Client: The target is the DNA-binding transcriptional repressor MarR from Tsukamurella: MTQEESLDDRICYRIKVAQAAVHNRMEEVLRPFDLSVSQYAALELIGRFPQATNAQLARAAFVTRQSMNTMLQGLQRRGLVDRADRPTAGRELPTVLTPDGATLLRRASRAVADMESAVARSFTDDERRALMDALDRTVTTLRQG

The starting minibinder is: SPEARLNALGEAWLLMYQPGFDPNSPEGKKLIRQAAQILREEGFEVTEEDVADPEKFQKLEDEADKLQDEEEAEEAAQ

Predicted structure:
Amino acid sequence: MTQEESLDDRICYRIKVAQAAVHNRMEEVLRPFDLSVSQYAALELIGRFPQATNAQLARAAFVTRQSMNTMLQGLQRRGLVDRADRPTAGRELPTVLTPDGATLLRRASRAVADMESAVARSFTDDERRALMDALDRTVTTLRQG
Amino acid sequence: SPEARLNALGEAWLLMYQPGFDPNSPEGKKLIRQAAQILREEGFEVTEEDVADPEKFQKLEDEADKLQDEEEAEEAAQ
């Protein structure tokens, strides 16, 4: 059926609206830490994957390598990250958290976790599982098509 | 698309390089299957064994980086 529907009834539009709401709330949550959403994401990836190259970080964050490098330089100037002292296996030197970076990440992550918990509390366990499955199906369908 | 292939590599990497990942556990094997499926959906010719092998996976990443460097060099030269 090809009847015109309102934008509110379109699944992909609903996902876009939800993503925007998450992003806007994340900006608010991160403002006390002077972190953008992208900077927070980079710090979390670095902390989670301490041997990741900048190229791996860029791909995991869905940004270009140049954007990631520029962002990491800014974080380094703030004393939150640094280059590792030694290359391993001939690879690009990984970026690592400094002690200040790890401390800031822990504080910011608590604030983000509080936001995530508030969202999760609006769902039952069954609703959450169904939502996660639906999002996975959406991604799979778009990749095949 | 070249962009979709890079995104697939990032997603596959995120699945398999999580803290606590164990490629020999039932949970790790499920993640390897998912990563391989993500890559195959974007045209990579890989088996689950290829994806699980760190050396082979790194070669996929290295090739993708090289192609991206070539595209950026061509774009800058225009």

How does it sit?

Consultant: All structures and binding effects here are computed predictions, not measurements. On binder helix 1, Trp13, Leu14 and Tyr17 gather around target Phe49, while Leu6 meets target Arg59, Asn7 meets target Phe62, and Glu11 forms a salt bridge with target Arg143. On helix 4, Glu61 and Asp65 pair with target Arg59, while Gln68 and Asp69 engage target Arg65.

Client: What does L9I/E11M/L14A/E72R do?

Consultant: It is inferior to the start by the score, with no reliable placement. Methionine cannot keep Glu11's salt bridge to target Arg143, and alanine offers target Phe49 and Ala60 less surface than Leu14 does. Either loss could matter.

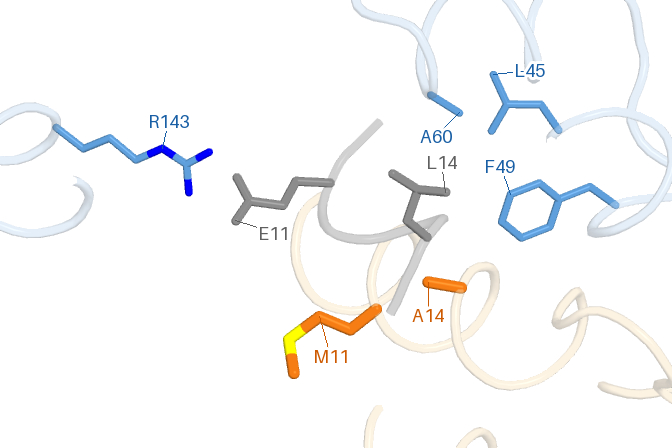
L14A and E11M near target Phe49, Ala60 and Arg143, with old side chains gray, new ones orange and target residues blue. The close-ups each come from a single predicted structure, whose polar contacts are dashed; the text follows the consensus of the predictions, so the two can differ.

Client: And L14Y/E41T?

Consultant: This variant is far superior by the score and becomes the current lead. Tyr14 keeps target Phe49 and trades target Ala60 for Leu45, while binder Gln18 also gains contact with Phe49. Thr41, on helix 2, only grazes target Arg143. The aromatic ring may cover the hydrophobic patch better here, but neither edit is tested alone.

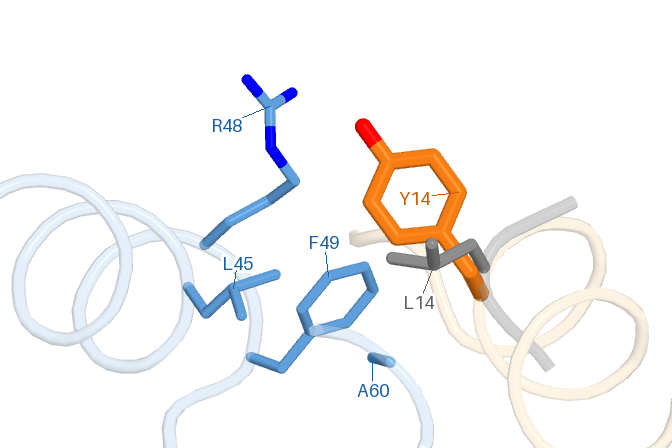
L14Y beside target Leu45, Arg48, Phe49 and Ala60.

Client: What about W13F/E61Y?

Consultant: It is predicted to destabilize the complex greatly, leaving the binding mode uncertain. In the current lead, Trp13 spans target Phe49, Ala52, Gln56 and Ala60, while Glu61 hydrogen-bonds to target Gln56 and pairs with Arg59. Tyrosine removes that negative charge, a plausible cost, though the smaller ring at 13 comes with it.

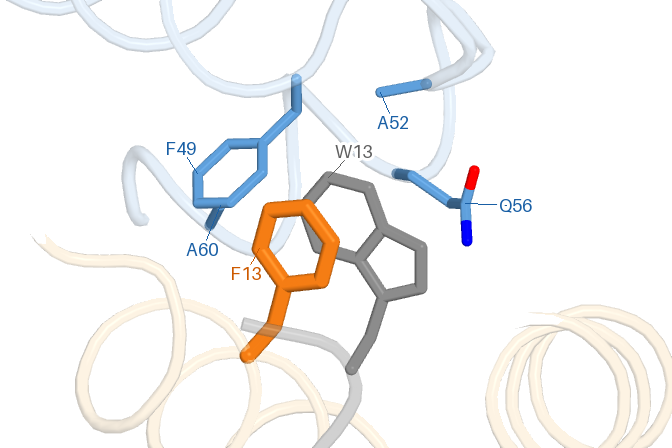
W13F against target Phe49, Ala52, Gln56 and Ala60.

Client: How does W13V/I38R/D69E fare?

Consultant: It is far inferior by the score, without a dependable pose. Valine probably cannot cover Trp13's patch, and Arg38 puts positive charge near target Arg143. Glu69 lengthens the acid that pairs with target Arg65.

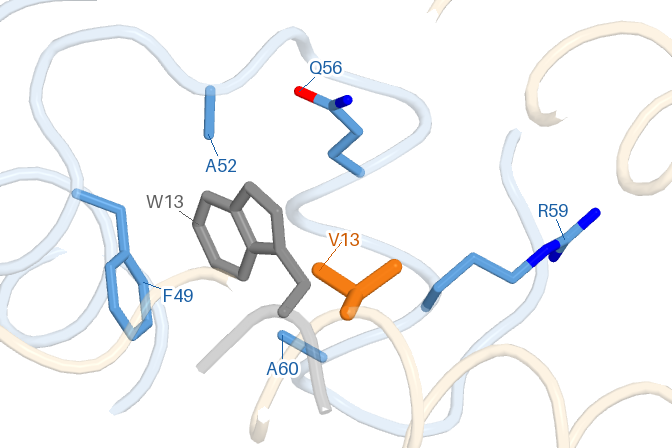
W13V near target Phe49, Ala52, Gln56 and Ala60.

Client: And L9F/E11L/E61K/Q68L?

Consultant: A large destabilization is predicted, and the new contacts are unclear. Leu11 gives up the charge facing target Arg143, Leu68 puts a nonpolar group by target Arg65, and Lys61 would probably repel target Arg59.

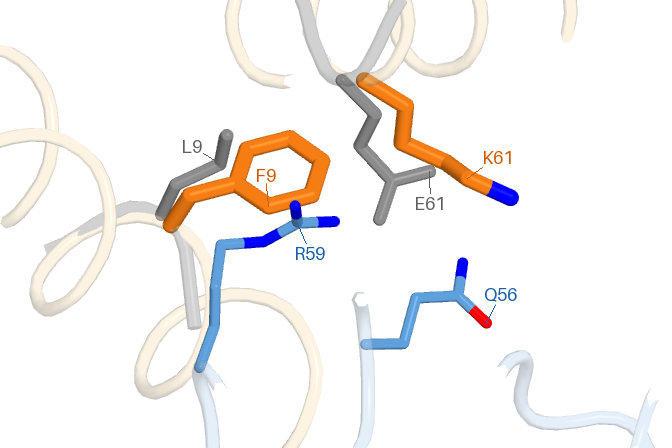
E61K and L9F laid onto the earlier design's pose, by target Gln56 and Arg59.

Client: What happens with Y14L/E61D/D62F?

Consultant: By the score it is far inferior, and no pose is convincing. It removes Tyr14's ring from target Leu45 and Phe49, shortens the acid at 61, and sacrifices Asp62's salt bridge with target Arg91. Both binder helices may suffer.

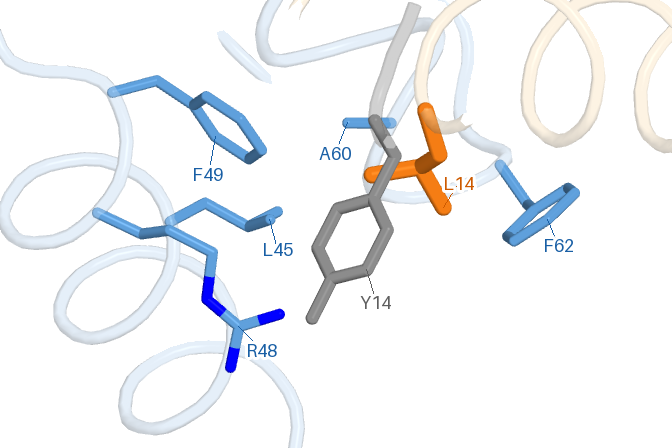
Y14L among target Leu45, Phe49, Ala60 and Phe62.

Client: How about N7L/W13R/Y14L/Q68F?

Consultant: It is predicted to destabilize the complex severely, with no settled placement. Arg13 brings charge to the largely nonpolar patch around target Phe49, which seems a poor match. The side chains meeting target Phe62, Leu45 and Arg65 also change, so the cause stays open.

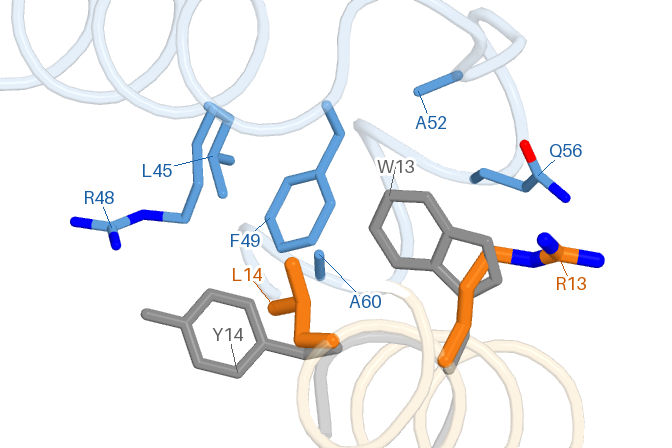
Y14L and W13R overlaid on the earlier pose, with target Leu45, Phe49, Ala52 and Gln56.

Client: And Q18F/E61M?

Consultant: That variant is far inferior by the score and cannot be placed reliably. Methionine has roughly glutamate's reach but no charge for target Arg59, suggesting that length is not enough. Replacing loop residue Gln18, which rests on target Phe49, may contribute too.

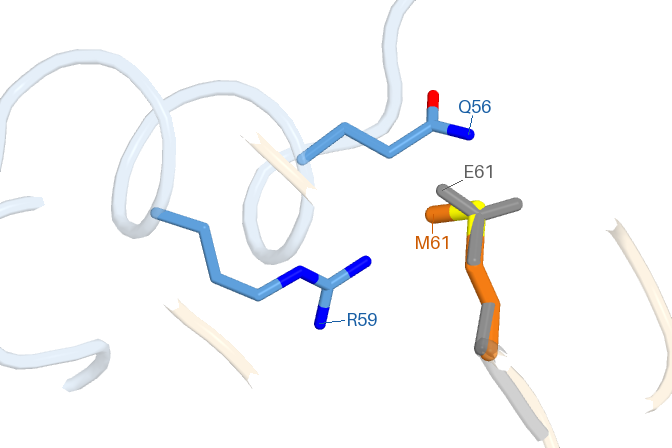
E61M laid onto the earlier pose, beside target Gln56 and Arg59.

Client: What does E61D/Q68D give?

Consultant: Strong predicted destabilization, and an uncertain pose. Aspartate keeps Glu61's charge but is one carbon shorter, so it may fail to reach both Gln56 and Arg59 on the target. Asp68 likewise shortens the side chain lying against target Arg65.

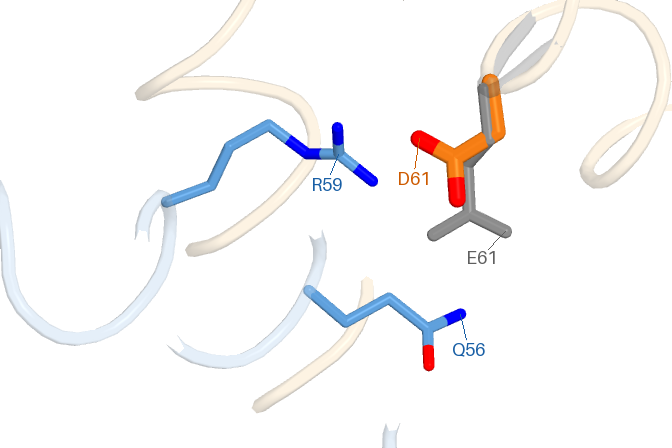
E61D overlaid on the earlier pose, near target Gln56 and Arg59.

Client: And Q18L/E72Y?

Consultant: It comes out far inferior by the score, lacking a trustworthy pose. In the current lead, Glu72 on helix 4 forms a salt bridge with target Arg65, which tyrosine cannot supply. That loss is inseparable from changing Gln18 beside target Phe49.

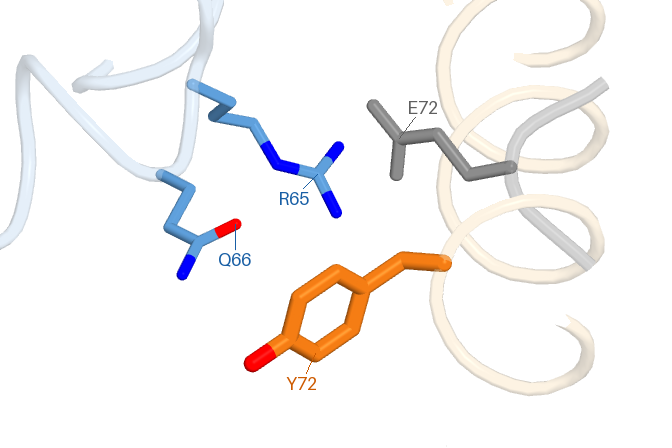
E72Y next to target Arg65 and Gln66.

Client: What about E3R/Q37E/Q68E?

Consultant: It is predicted to stabilize the complex and becomes the current lead. Where Gln68 simply rests against target Arg65, Glu68 adds a salt bridge and a hydrogen bond to its backbone. Binder Asp65 now also pairs with that arginine, and Glu72 touches target Gln66. Arg3 only brushes target Val63 and Thr64, and Glu37 has no lasting contact, so Glu68 is the likeliest contributor, though it is not isolated.

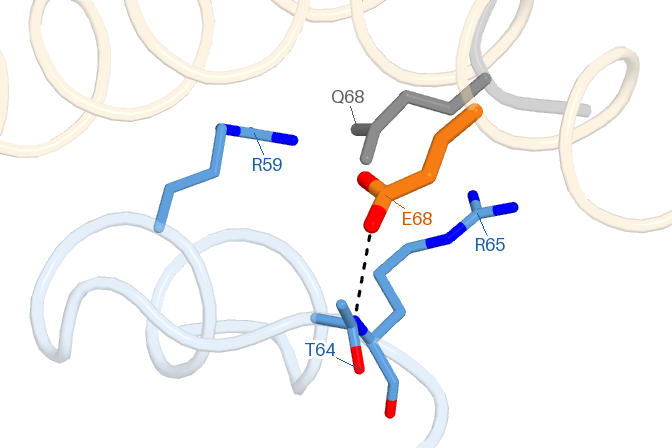
Q68E with target Arg59, Thr64 and Arg65.

Client: How does T41I/E61Q/E68Y/D69V compare?

Consultant: It is far inferior by the score, with its placement unresolved. Gln61 keeps glutamate's shape but loses the charge facing target Arg59, while Tyr68 and Val69 remove salt bridges to target Arg65. Neutralizing this face probably matters, although Thr41, now against target Arg143, changes too.

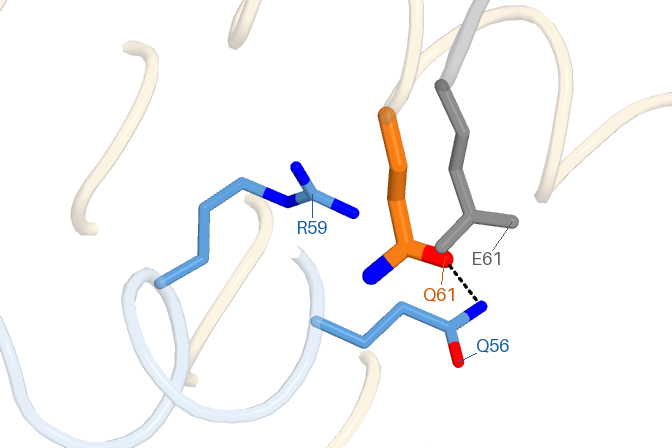
E61Q beside target Gln56 and Arg59.

Client: And Y14I/Q34E?

Consultant: This pair is predicted to destabilize the complex. Ile14 keeps target Phe49 but exchanges target Leu45 for Ala60, and binder Pro19 loses contact with target Arg48. Position 34 has no consistent target contact either way, so the altered packing around 14 is the likelier cause in this setting.

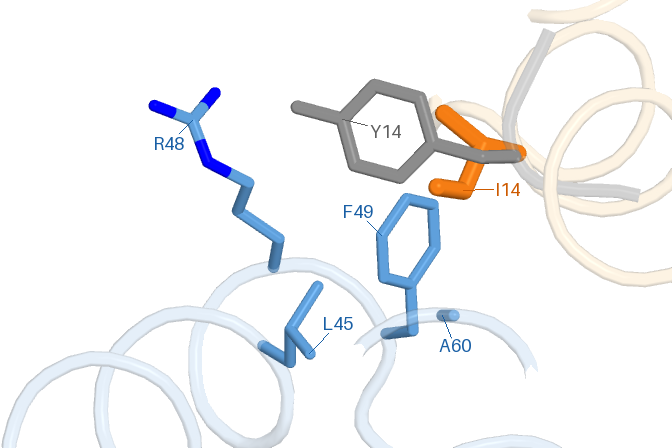
Y14I among target Leu45, Arg48, Phe49 and Ala60.

Client: What happens with N7L/Y14W/A64E/D65S?

Consultant: The result is far inferior by the score, and no clear pose emerges. Serine cannot replace binder Asp65's salt bridges to target Arg59 and Arg65. Tryptophan might also crowd Tyr14's site by target Leu45 and Phe49, but the edits cannot be judged separately.

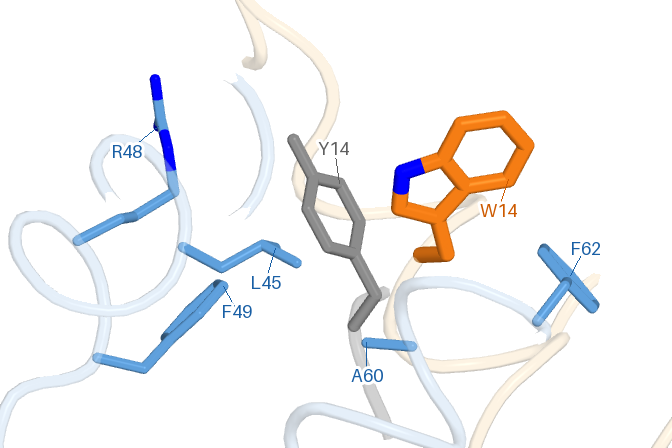
Y14W near target Leu45, Phe49, Ala60 and Phe62.

Client: And N7D/T41E?

Consultant: It is inferior by the score. Asp7 still lies against target Phe62 and Glu41 against target Arg143, without gaining a salt bridge, while binder Leu6 loses target Arg59. An acid beside the phenyl ring may be unfavorable, but the contacts explain little here.

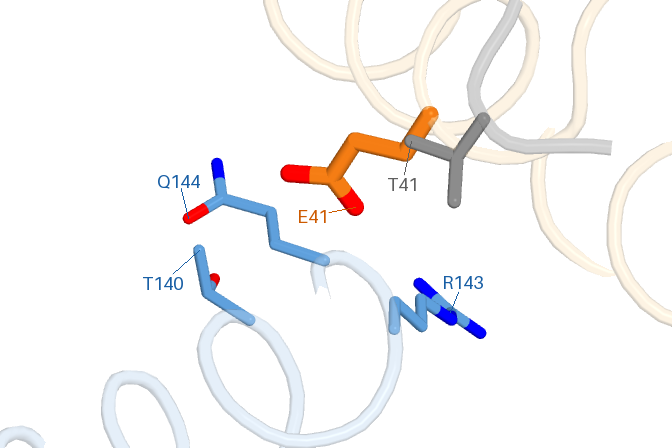
T41E by target Thr140, Arg143 and Gln144.

Client: How about L9S/I38V/D65A/E68D?

Consultant: It is predicted to destabilize the complex greatly, leaving the new contacts unknown. Ala65 removes an acid shared by target Arg59 and Arg65, and Asp68 may be too short for Glu68's bonds. Ser9 also shrinks a side chain that leans on target Arg59.

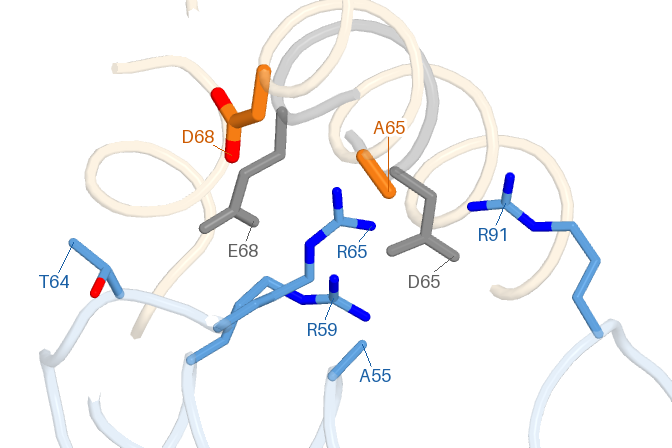
D65A and E68D laid onto the earlier pose, with target Arg59, Thr64 and Arg65.

Client: And P19M/E68R/D69E/E72I?

Consultant: By the score it is far inferior, with no reliable binding mode. Arg68 puts like charge beside target Arg65, and Ile72 removes another of that arginine's partners, which Glu69 presumably cannot offset. Met19 also replaces the loop proline touching target Arg48.

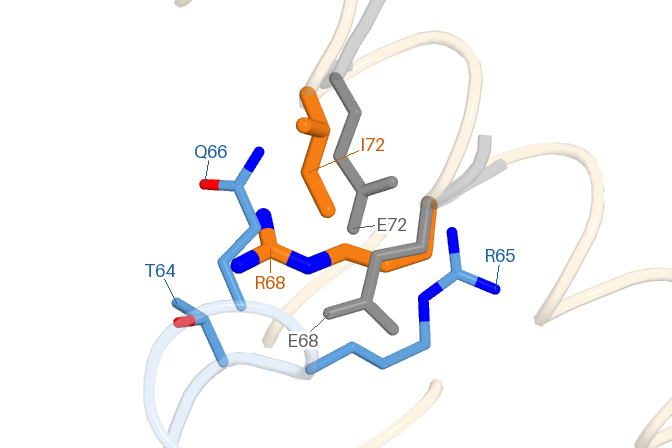
E68R and E72I overlaid on the earlier pose, near target Thr64, Arg65 and Gln66.

Client: What does P2L/W13F/Y14I/F21M do?

Consultant: It is superior by the score and becomes the current lead. Phe13 keeps target Phe49, Ala52 and Gln56 but releases Ala60, which Ile14 picks up in place of target Leu45. Binder Ile38 gains contact with target Arg143, and Glu72 loses target Gln66. Positions 2 and 21 have no persistent target contact before or after. W13F and Y14I each appear in an earlier inferior variant, so they may fit best together, though the accompanying edits differ.

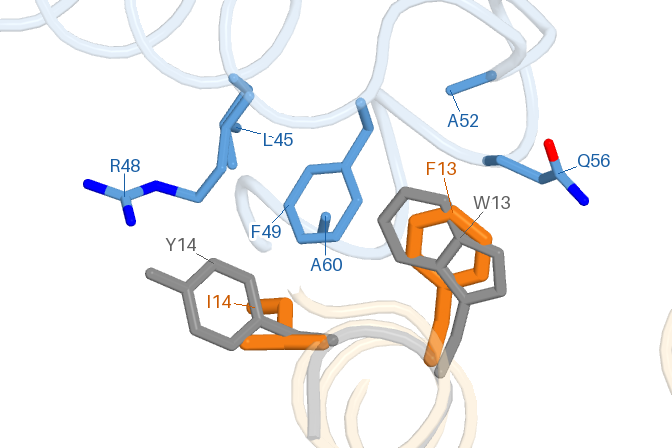
W13F and Y14I against target Leu45, Phe49, Ala52, Gln56 and Ala60.

Client: Which design is best overall?

Consultant: That last variant, which carries P2L/E3R/W13F/L14I/F21M/Q37E/E41T/Q68E relative to the start. It is far superior to the start by the score, with a confidently predicted interface: SLRARLNALGEAFILMYQPGMDPNSPEGKKLIRQAAEILRTEGFEVTEEDVADPEKFQKLEDEADKLEDEEEAEEAAQ

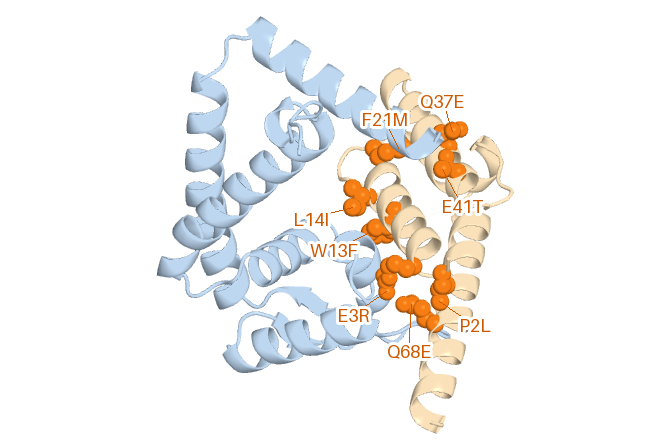
The final complex, with the target pale blue, the binder pale orange and side chains that differ from the start as orange spheres.

Client: So what does this target want from a binder?

Consultant: The predictions favor an acidic face on helix 4: Glu61 for target Gln56 and Arg59, Asp65 between target Arg59 and Arg65, and Glu68, Asp69 and Glu72 around target Arg65. Every variant replacing Glu61 fares far worse, even with aspartate, though always alongside other edits.

On helix 1, they favor an aromatic residue at 13, a compatible hydrophobic neighbor at 14, and Tyr17, all around target Phe49. Trp13 with Tyr14 does well, and the best design has Phe13 with Ile14, so choose these positions together. That design also keeps Leu6 and Leu9 against target Arg59, Asn7 against target Phe62, and Glu11, Ile38 and Thr41 around target Arg143.

The predictions argue against a small or charged residue at 13, shorter acids at 61 and 68, and neutral or positive replacements for the acids facing the target's arginines.